Q: The target is a CASTOR ACT domain-containing protein from Williamsia muralis: MVVTSLTIEIVPQRIALLDGEFKIEHTSSGVEMHGALDDLMVARSPEGTTRVRRAEPDEGDRWLAFYSGGSAHGLDEPGMTVSIAAPLSASGCPIFVVSTAEADVVLVPSAELDRACAALRSVGHIVSA

The starting design is a 63-residue minibinder: GYTIENTDPDVITVIVENDNGKTLRVTALKENVKRIGFYEDDDVTFLTILLKDGRANIFVLRK

The predicted pose of the binder on its target:
């Protein structure tokens, strides 16, 4: 049996599930990637380009996006992203984090929705899903 | 599931038992607790004690 524990300071936030489902794609360096205007994220790194796009109907391995918008906060406010990511990660949800200057977007696999909502609510977030 | 033991008026004790018979006993001063969260599915059980000062204690039992 493994019992683990975590203590974390929480910055309570209002979190909403964005409409629709997403795919996370990676394209290696030197390979052309075509984005779309409705992509949630396109980011370059030394390993290539990551794209978070709307999922097509019937695609597998789809993700849901939790959004912390409407909280309008400065870039120097500590603990905002960790307050969302840590309870999800502790509960065993795989996560993918996309932070913007205005808010955080944290994606979880669609199969994890119930666990994710429970984890976020348990630490004091208000979740509209 | 979980139960709450009320033997001390100043303390809340939460006892968690998962389907494998694993148990966890957590105590906290009642005056410090804002909320208790509990979740269980086929793979995980977790207990969260949210304190009034903004700290959250998350206890996870994996099946």
């Amino acid at each position: 049996m493994v019992v683990t524990s975590l203590t974390i300071e929480i910055v309570p936030q209002r979190i909403a599930l964005l409409d629709g489902e997403f795919k996370i794609e990676h394209t290696s360096s030197g390979v052309e990637m075509h984005g779309a205007l409705d992509d949630l994220m396109v980011a370059r790194s030394p390993e290539g380009t990551t794209r978070v796009r709307r999922a097509e109907p019937d695609e597998g391995d789809r993700w849901l996006a939790f959004y912390s918008g409407g909280s309008a906060h400065g870039l120097d406010e500590p603990g905002m992203t960790v307050s969302i990511a840590a309870p999800l990660s502790a509960s065993g949800c795989p996560i993918f984090v996309v932070s913007t200057a205005e808010a955080d977007v944290v994606l979880v696999p669609s199969a994890e929705l119930d666990r994710a909502c429970a984890a976020l609510r348990s630490v004091g977030h208000i979740v509209s899903a | 599931g979980y139960t709450i033991e009320n033997t001390d008026p100043d303390v809340i004790t939460v006892i968690v038992e998962n389907d494998n018979g694993k148990t966890l006993r957590v105590t906290a001063l009642k005056e410090n607790v804002k909320r208790i969260g509990f979740y269980e599915d086929d793979d995980v059980t977790f207990l969260t004690i949210l304190l009034k000062d903004g700290r959250a204690n998350i206890f996870v039992l994996r099946k």

Where do they meet?

A: The binder's last strand pairs with the target strand running from Val2 to Ile8. Neighbouring binder strands and a loop cover target helices bearing Pro87, Ala90, Ser91 and the stretch from Asp114 to Val123. All structures and outcomes here are computed by a model, not measured in an assay. Each design is compared with the template, the best binder so far.

Q: What does V60T do? Binder Val60 pairs its backbone with target Thr4 and rests against Ala90.

A: It is predicted to strengthen binding and becomes the template. Threonine keeps the pairing and adds a hydrogen bond to the backbone of target Ala90. Its hydroxyl probably supplies the gain, since the shape hardly changes.

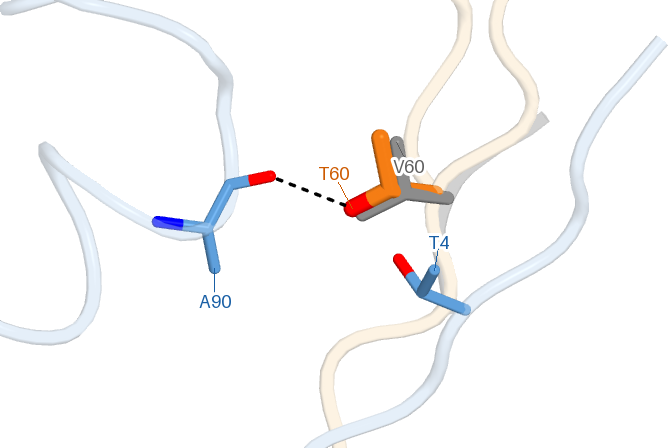
V60T beside Thr4 and Ala90, with the old side chain gray, the new one orange and target residues blue. These views use one predicted model apiece and draw its polar contacts as dashes; the text follows the consensus of the predictions, so the two can differ.

Q: And D41N, where the aspartate forms a salt bridge with target Arg115?

A: This is expected to reduce affinity. Asparagine only grazes Arg115. It is similar in size but neutral, so the charge probably matters.

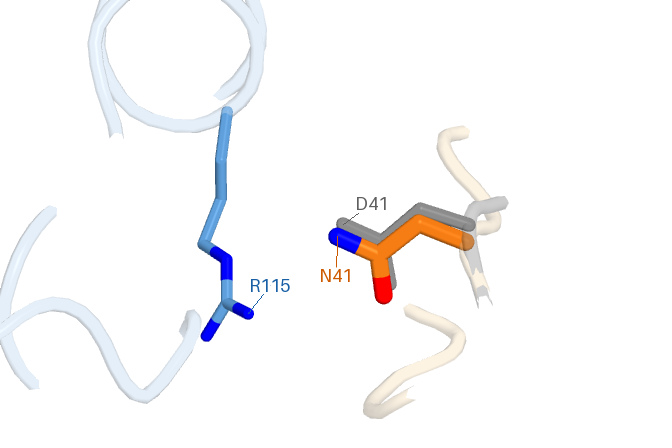
D41N with target Arg115.

Q: What about L24A, Y39V, I58M and R62Y? Leu24 grazes target Val3, Tyr39 covers Asp114, Arg115 and Ala118, Ile58 meets Pro87, Ala90 and Val123, and Arg62 pairs with Val2.

A: Together they make a far poorer predicted binder. Val39 loses target Asp114, while Met58 gives up Ala90 and reaches Leu6, Ile8 and Ala86. The fit against the helices may suffer, though no single edit can be blamed.

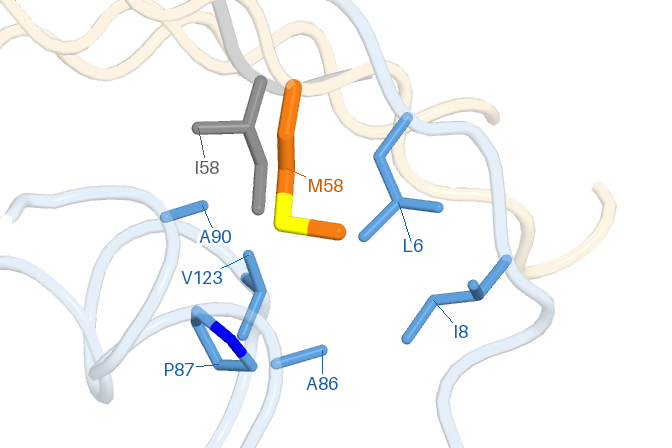
I58M among target Leu6, Ile8, Ala86, Pro87, Ala90 and Val123.

Q: Take Y39H, V44T, F46W and N57Q. Tyr39 and Val44 contact target Arg115, Phe46 lies against Ser91, Ala118 and Ala119, and Asn57 hydrogen-bonds to Thr7.

A: Binding is predicted to weaken sharply. Trp46 keeps the same neighbours, but His39 has no stable contact, Thr44 only brushes the target and Gln57 loses the hydrogen bond. Less nonpolar cover around target Arg115 may contribute.

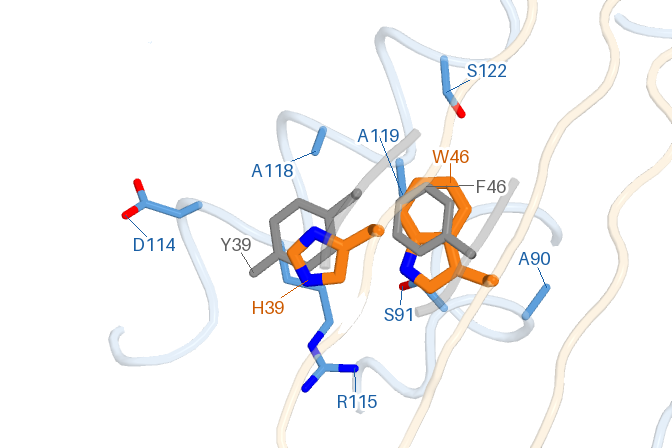
F46W and Y39H near target Ser91, Arg115, Ala118 and Ala119.

Q: How do F46A, R55M and N57I fare? Phe46 sits against the target helices, Arg55 skims target Ile8 and Glu9, and Asn57 bonds to Thr7.

A: Expected affinity drops steeply, and the model cannot place the binder reliably. Removing the Phe46 ring could leave a gap, though the other edits may share responsibility.

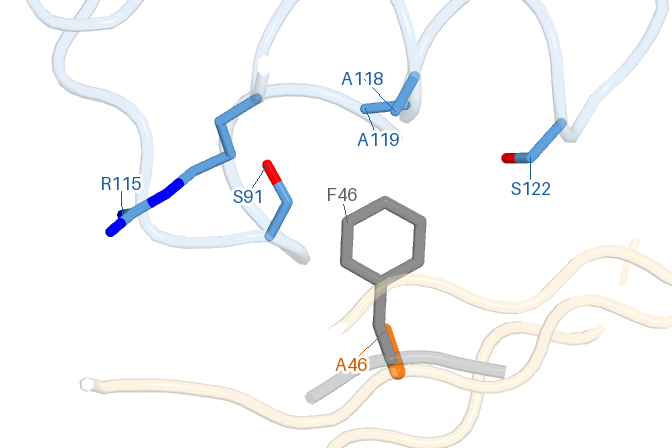
F46A near target Ser91, Ala118 and Ala119.

Q: Consider R35S, V44L, L61V and R62E. Arg35 hydrogen-bonds to the backbone of target Arg121, Val44 touches Arg115, Leu61 touches Met1, and Arg62 pairs with Val2.

A: Predicted binding is about unchanged, so the template stays. Ser35 loses the hydrogen bond and Leu44 still meets target Arg115, while Val61 adds contact with Val3 and Glu62 with Val2. Losses and gains may cancel.

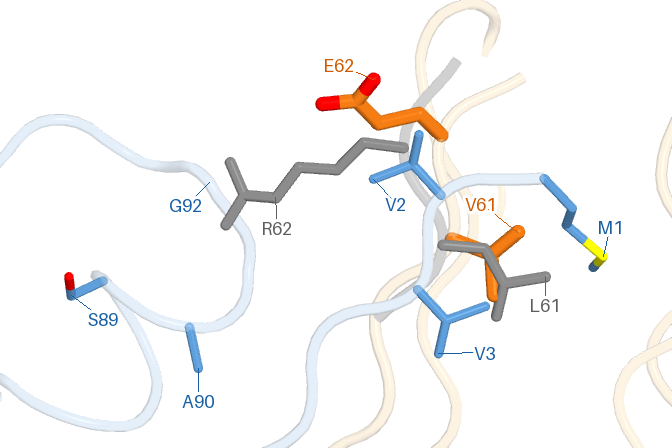
R62E and L61V beside target Met1, Val2 and Val3.

Q: What follows from Y39N, I58F and T60H? Tyr39 covers target Arg115, Ile58 nestles by Pro87 and Val123, and Thr60 bonds to Ala90.

A: The design is a much poorer predicted binder, with no dependable pose. Rings at 58 and 60 may crowd the paired strands, while asparagine offers less surface at 39.

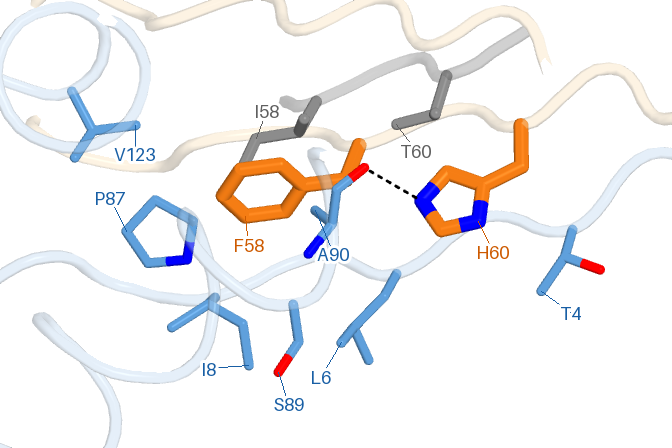
I58F and T60H near target Thr4, Pro87, Ala90 and Val123.

Q: And N57S alone, where asparagine touches and hydrogen-bonds to target Thr7?

A: Expected affinity holds about level, and the edit is not kept. Serine makes less contact but preserves the hydrogen bond, so a small polar group seems sufficient.

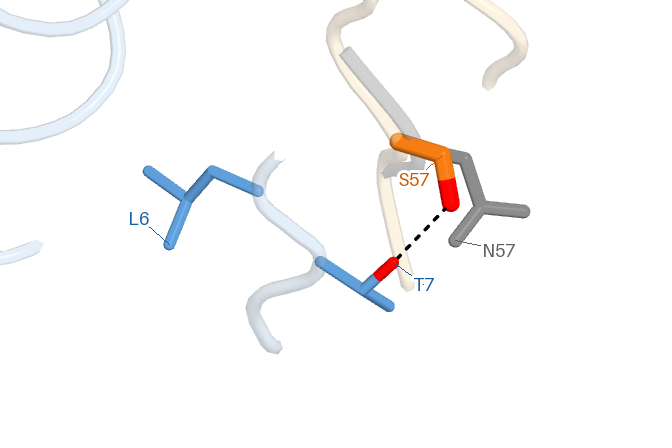
N57S beside target Leu6 and Thr7.

Q: What of R35Y, R55Q and K63L? Arg35 bonds to target Arg121, Arg55 skims Ile8 and Glu9, and Lys63 has no lasting contact.

A: They are predicted to weaken binding greatly, and the pose becomes uncertain. The original contacts are too sparse to explain this, particularly as an earlier design tolerates losing Arg35.

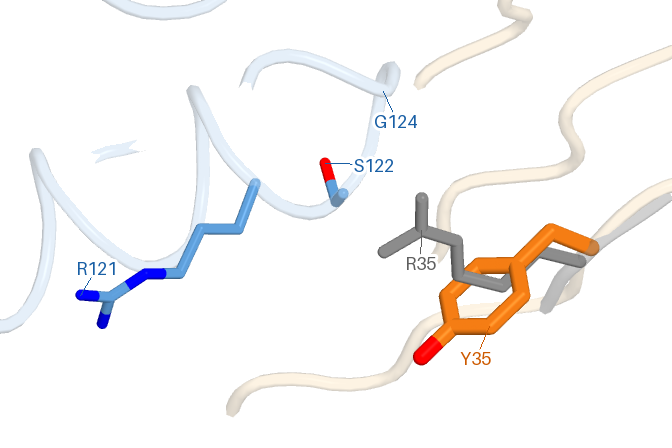
R35Y, overlaid on the template's pose, near target Arg121, Ser122 and Gly124.

Q: Now F46M, T48Q and L50E. Phe46 meets target Ala118 and Ala119, Thr48 hydrogen-bonds to Ser122, and Leu50 leans on Val123.

A: A large reduction in affinity is expected, with no trustworthy complex. The whole row facing the target helix changes, and a charge beside nonpolar Val123 is plausibly costly.

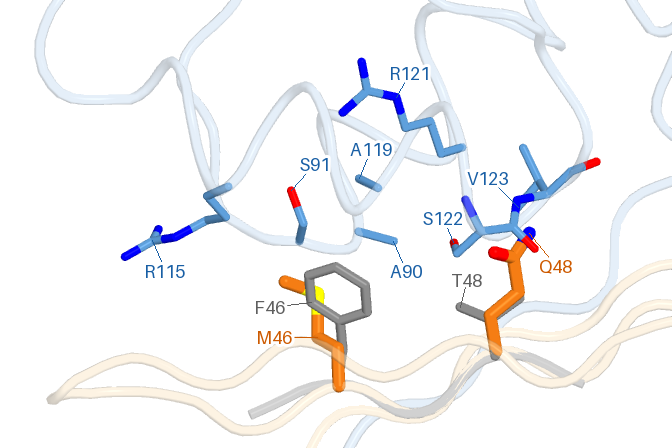
F46M and T48Q, overlaid on the template's pose, near target Ser91, Ala119 and Ser122.

Q: How about D43E, L50S and R62H? Asp43 forms a salt bridge with target Arg115, Leu50 touches Val123, and Arg62 pairs with Val2.

A: This is a poorer predicted binder. Glu43 keeps the bridge but approaches negatively charged target Glu112. Ser50 trades Val123 for a hydrogen bond to Ser122's backbone, His62 loses its pairing, and binder Arg35 lets go of target Arg121. The lost packing and pairing are plausible causes.

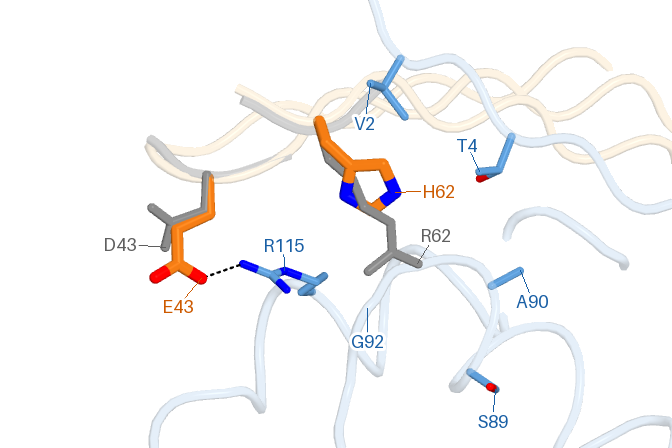
R62H and D43E with target Val2, Thr4 and Arg115.

Q: What happens with F46L, L50M, A56F and F59Y? Phe46 meets target Ala118 and Ala119, Leu50 and Ala56 touch Val123, and Phe59 rests on Ser5.

A: Predicted binding weakens severely, leaving no credible pose. All the replacements are largely nonpolar, which suggests shape matters too: a ring may not fit where Ala56 sits.

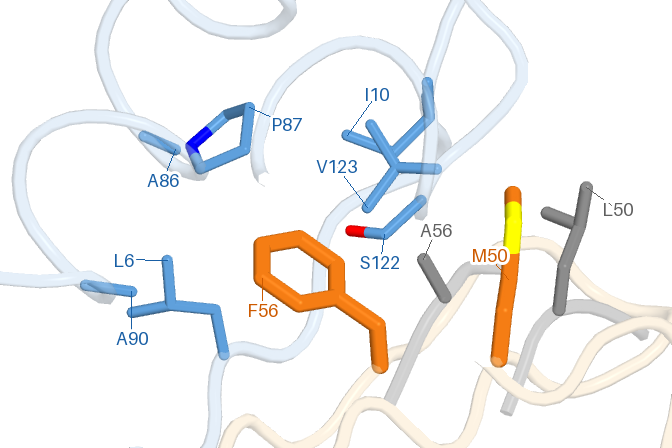
A56F and L50M near target Ile10, Ser122 and Val123.

Q: And R35K, F59Y, T60V and R62N? Arg35 bonds to target Arg121, Phe59 touches Ser5, Thr60 bonds to Ala90, and Arg62 pairs with Val2.

A: These are expected to reduce affinity substantially. Lys35 and Tyr59 preserve their contacts, but Val60 cannot hydrogen-bond to target Ala90 and Asn62 stops pairing with Val2. Both losses probably loosen that end of the strand.

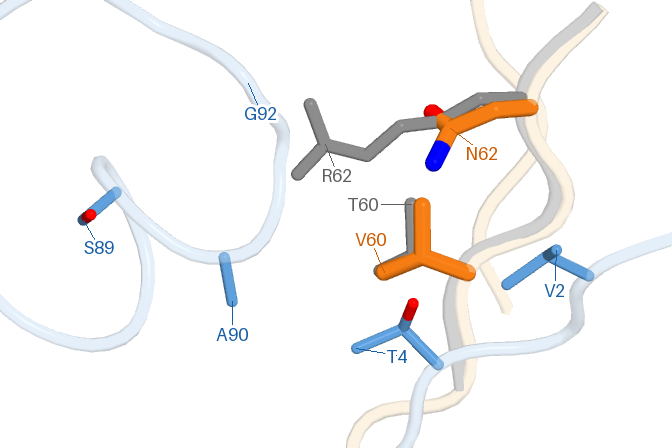
T60V and R62N near target Val2, Thr4 and Ala90.

Q: What about K22E, D43E and F59H? Lys22 touches target Met1, Asp43 bridges to Arg115, and Phe59 rests on Ser5.

A: The result is a better predicted binder, and all three edits enter the template. Glu22 hydrogen-bonds to the backbone of target Met1, His59 hydrogen-bonds to Ser5, and Glu43 retains its bridge despite nearby Glu112. The added polar contacts may explain the gain, though none is isolated.

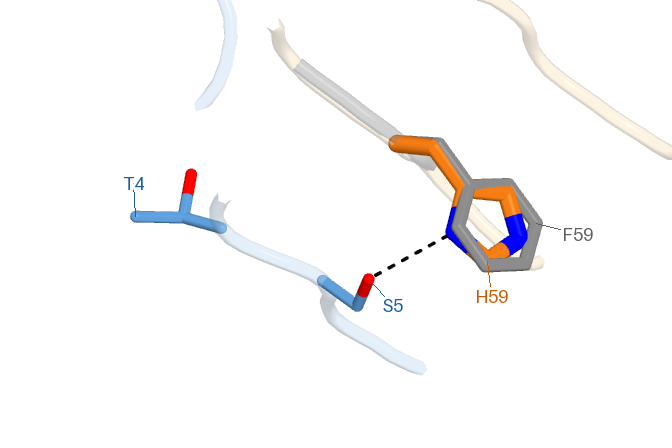
F59H beside target Thr4 and Ser5.

Q: Take E22G, A56K and I58F. Glu22 bonds to target Met1, while Ala56 and Ile58 pair with the target strand and touch Val123.

A: They are predicted to weaken binding markedly, with no reliable placement. Glycine removes the side chain at 22, and larger residues at 56 and 58 may again overfill the space by the helices.

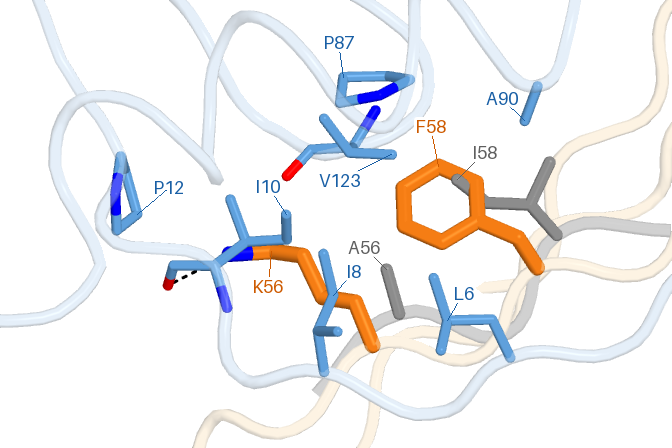
I58F and A56K near target Leu6, Ile8, Pro87 and Val123.

Q: What does D41Y do to the position that bridges to target Arg115?

A: Affinity is expected to fall. Tyrosine lies against target Asp114 and Arg115 and hydrogen-bonds to Asp114's backbone, but the salt bridge is gone, and binder Tyr39 and Val44 slip off Arg115. As with asparagine, a neutral residue seems an inadequate substitute.

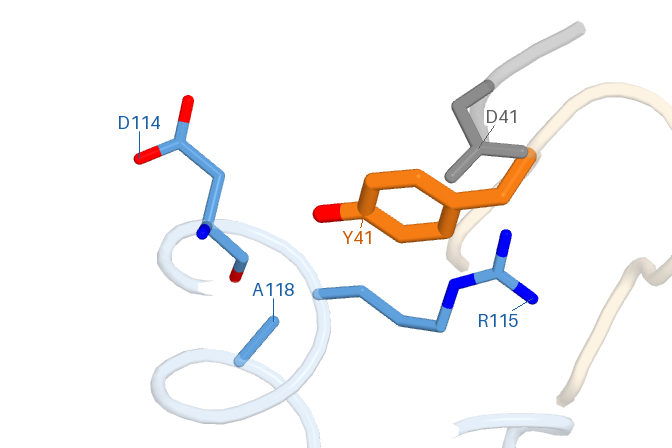
D41Y with target Asp114, Arg115 and Ala118.

Q: Then E22L, D41Q and L50E? Glu22 bonds to target Met1, Asp41 bridges to Arg115, and Leu50 leans on Val123.

A: This is a far poorer predicted binder, and its position is unresolved. Neutralizing 41 and putting a charge at 50 echo earlier losses, and either could contribute.

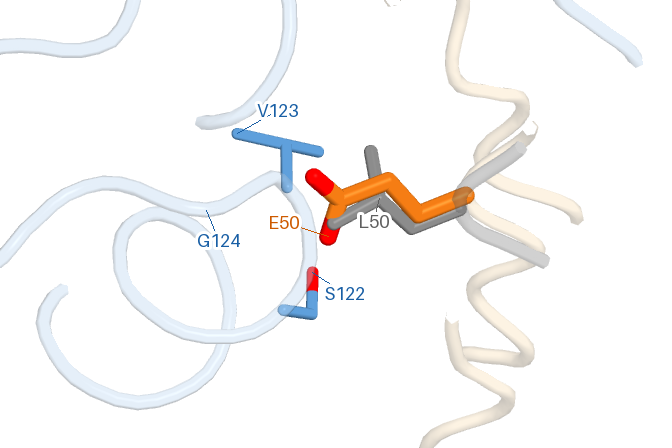
L50E, overlaid on the template's pose, near target Ser122, Val123 and Gly124.

Q: Consider L24F, G37T, L61V and R62E. Leu24 touches target Val3, Gly37 has no stable contact, Leu61 touches Met1, and Arg62 pairs with Val2.

A: These are expected to enhance affinity, and all join the template. Phe24 spans target Met1 and Val3, Val61 shifts to Val3, Glu62 stays paired while resting against Val2, and Thr37 skims Ser122. Fuller packing at the target's N-terminus may help. L61V and R62E also appear in an earlier neutral design, so the credit belongs to the combination.

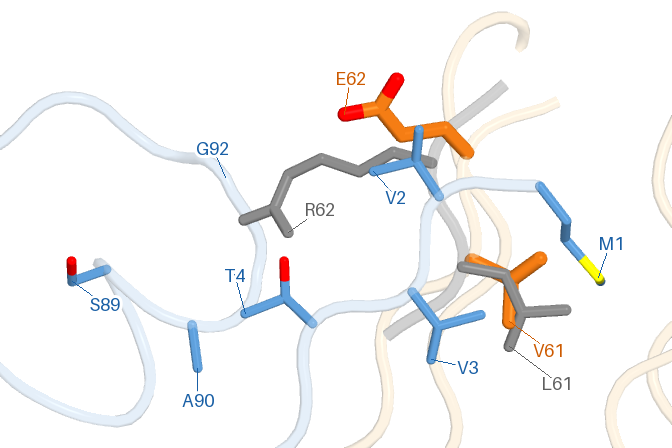
R62E and L61V beside target Met1, Val2, Val3 and Thr4.

Q: And T23W, where threonine only grazes target Met1?

A: Predicted binding is much the same, so the template stands. Tryptophan also just brushes Met1, suggesting its bulk adds little to the interface.

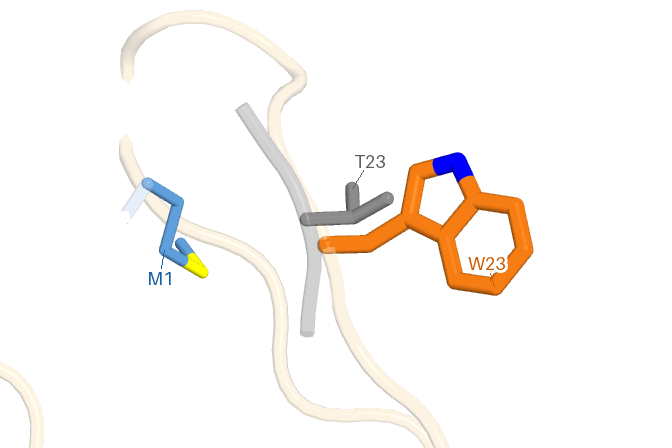
T23W near target Met1.

Q: Which design is best overall?

A: The template carrying K22E, L24F, G37T, D43E, F59H, V60T, L61V and R62E. It is a far better predicted binder than the start, with a confidently modelled interface: GYTIENTDPDVITVIVENDNGETFRVTALKENVKRITFYEDDEVTFLTILLKDGRANIHTVEK

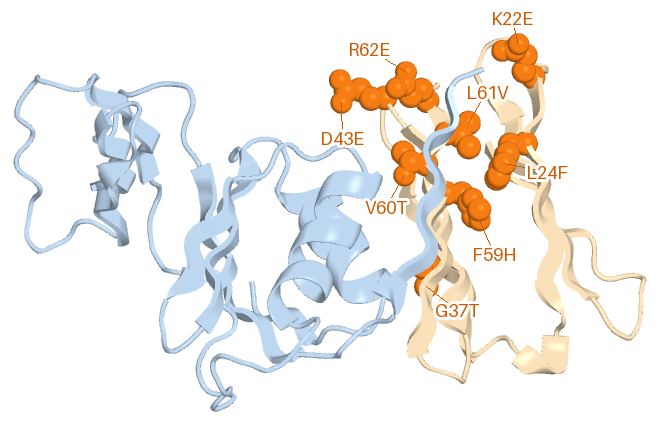
The final complex, with the target pale blue, the binder pale orange and side chains that differ from the start as orange spheres.

Q: What does this target want from a binder?

A: The predictions favor unbroken backbone pairing through binder positions 54, 56, 58, 60 and 62. Threonine at 60, bonding to target Ala90, is the only gain traced to a single edit. Position 57 accepts asparagine or serine facing target Thr7, and the best design puts histidine at 59 against Ser5 and covers Met1 and Val3 with Glu22, Phe24 and Val61.

Against the target helices, they favor keeping binder Tyr39, Phe46, Leu50, Ala56 and Ile58 for close packing and Thr48 for hydrogen bonding, although these change only in combinations. Target Arg115 appears to want acidic partners: aspartate at 41, and aspartate or glutamate at 43.

The predictions argue against neutralizing 41 and, less directly, against bulky residues at 56, 58 or 60, polar ones at 50, and edits that unpair 62.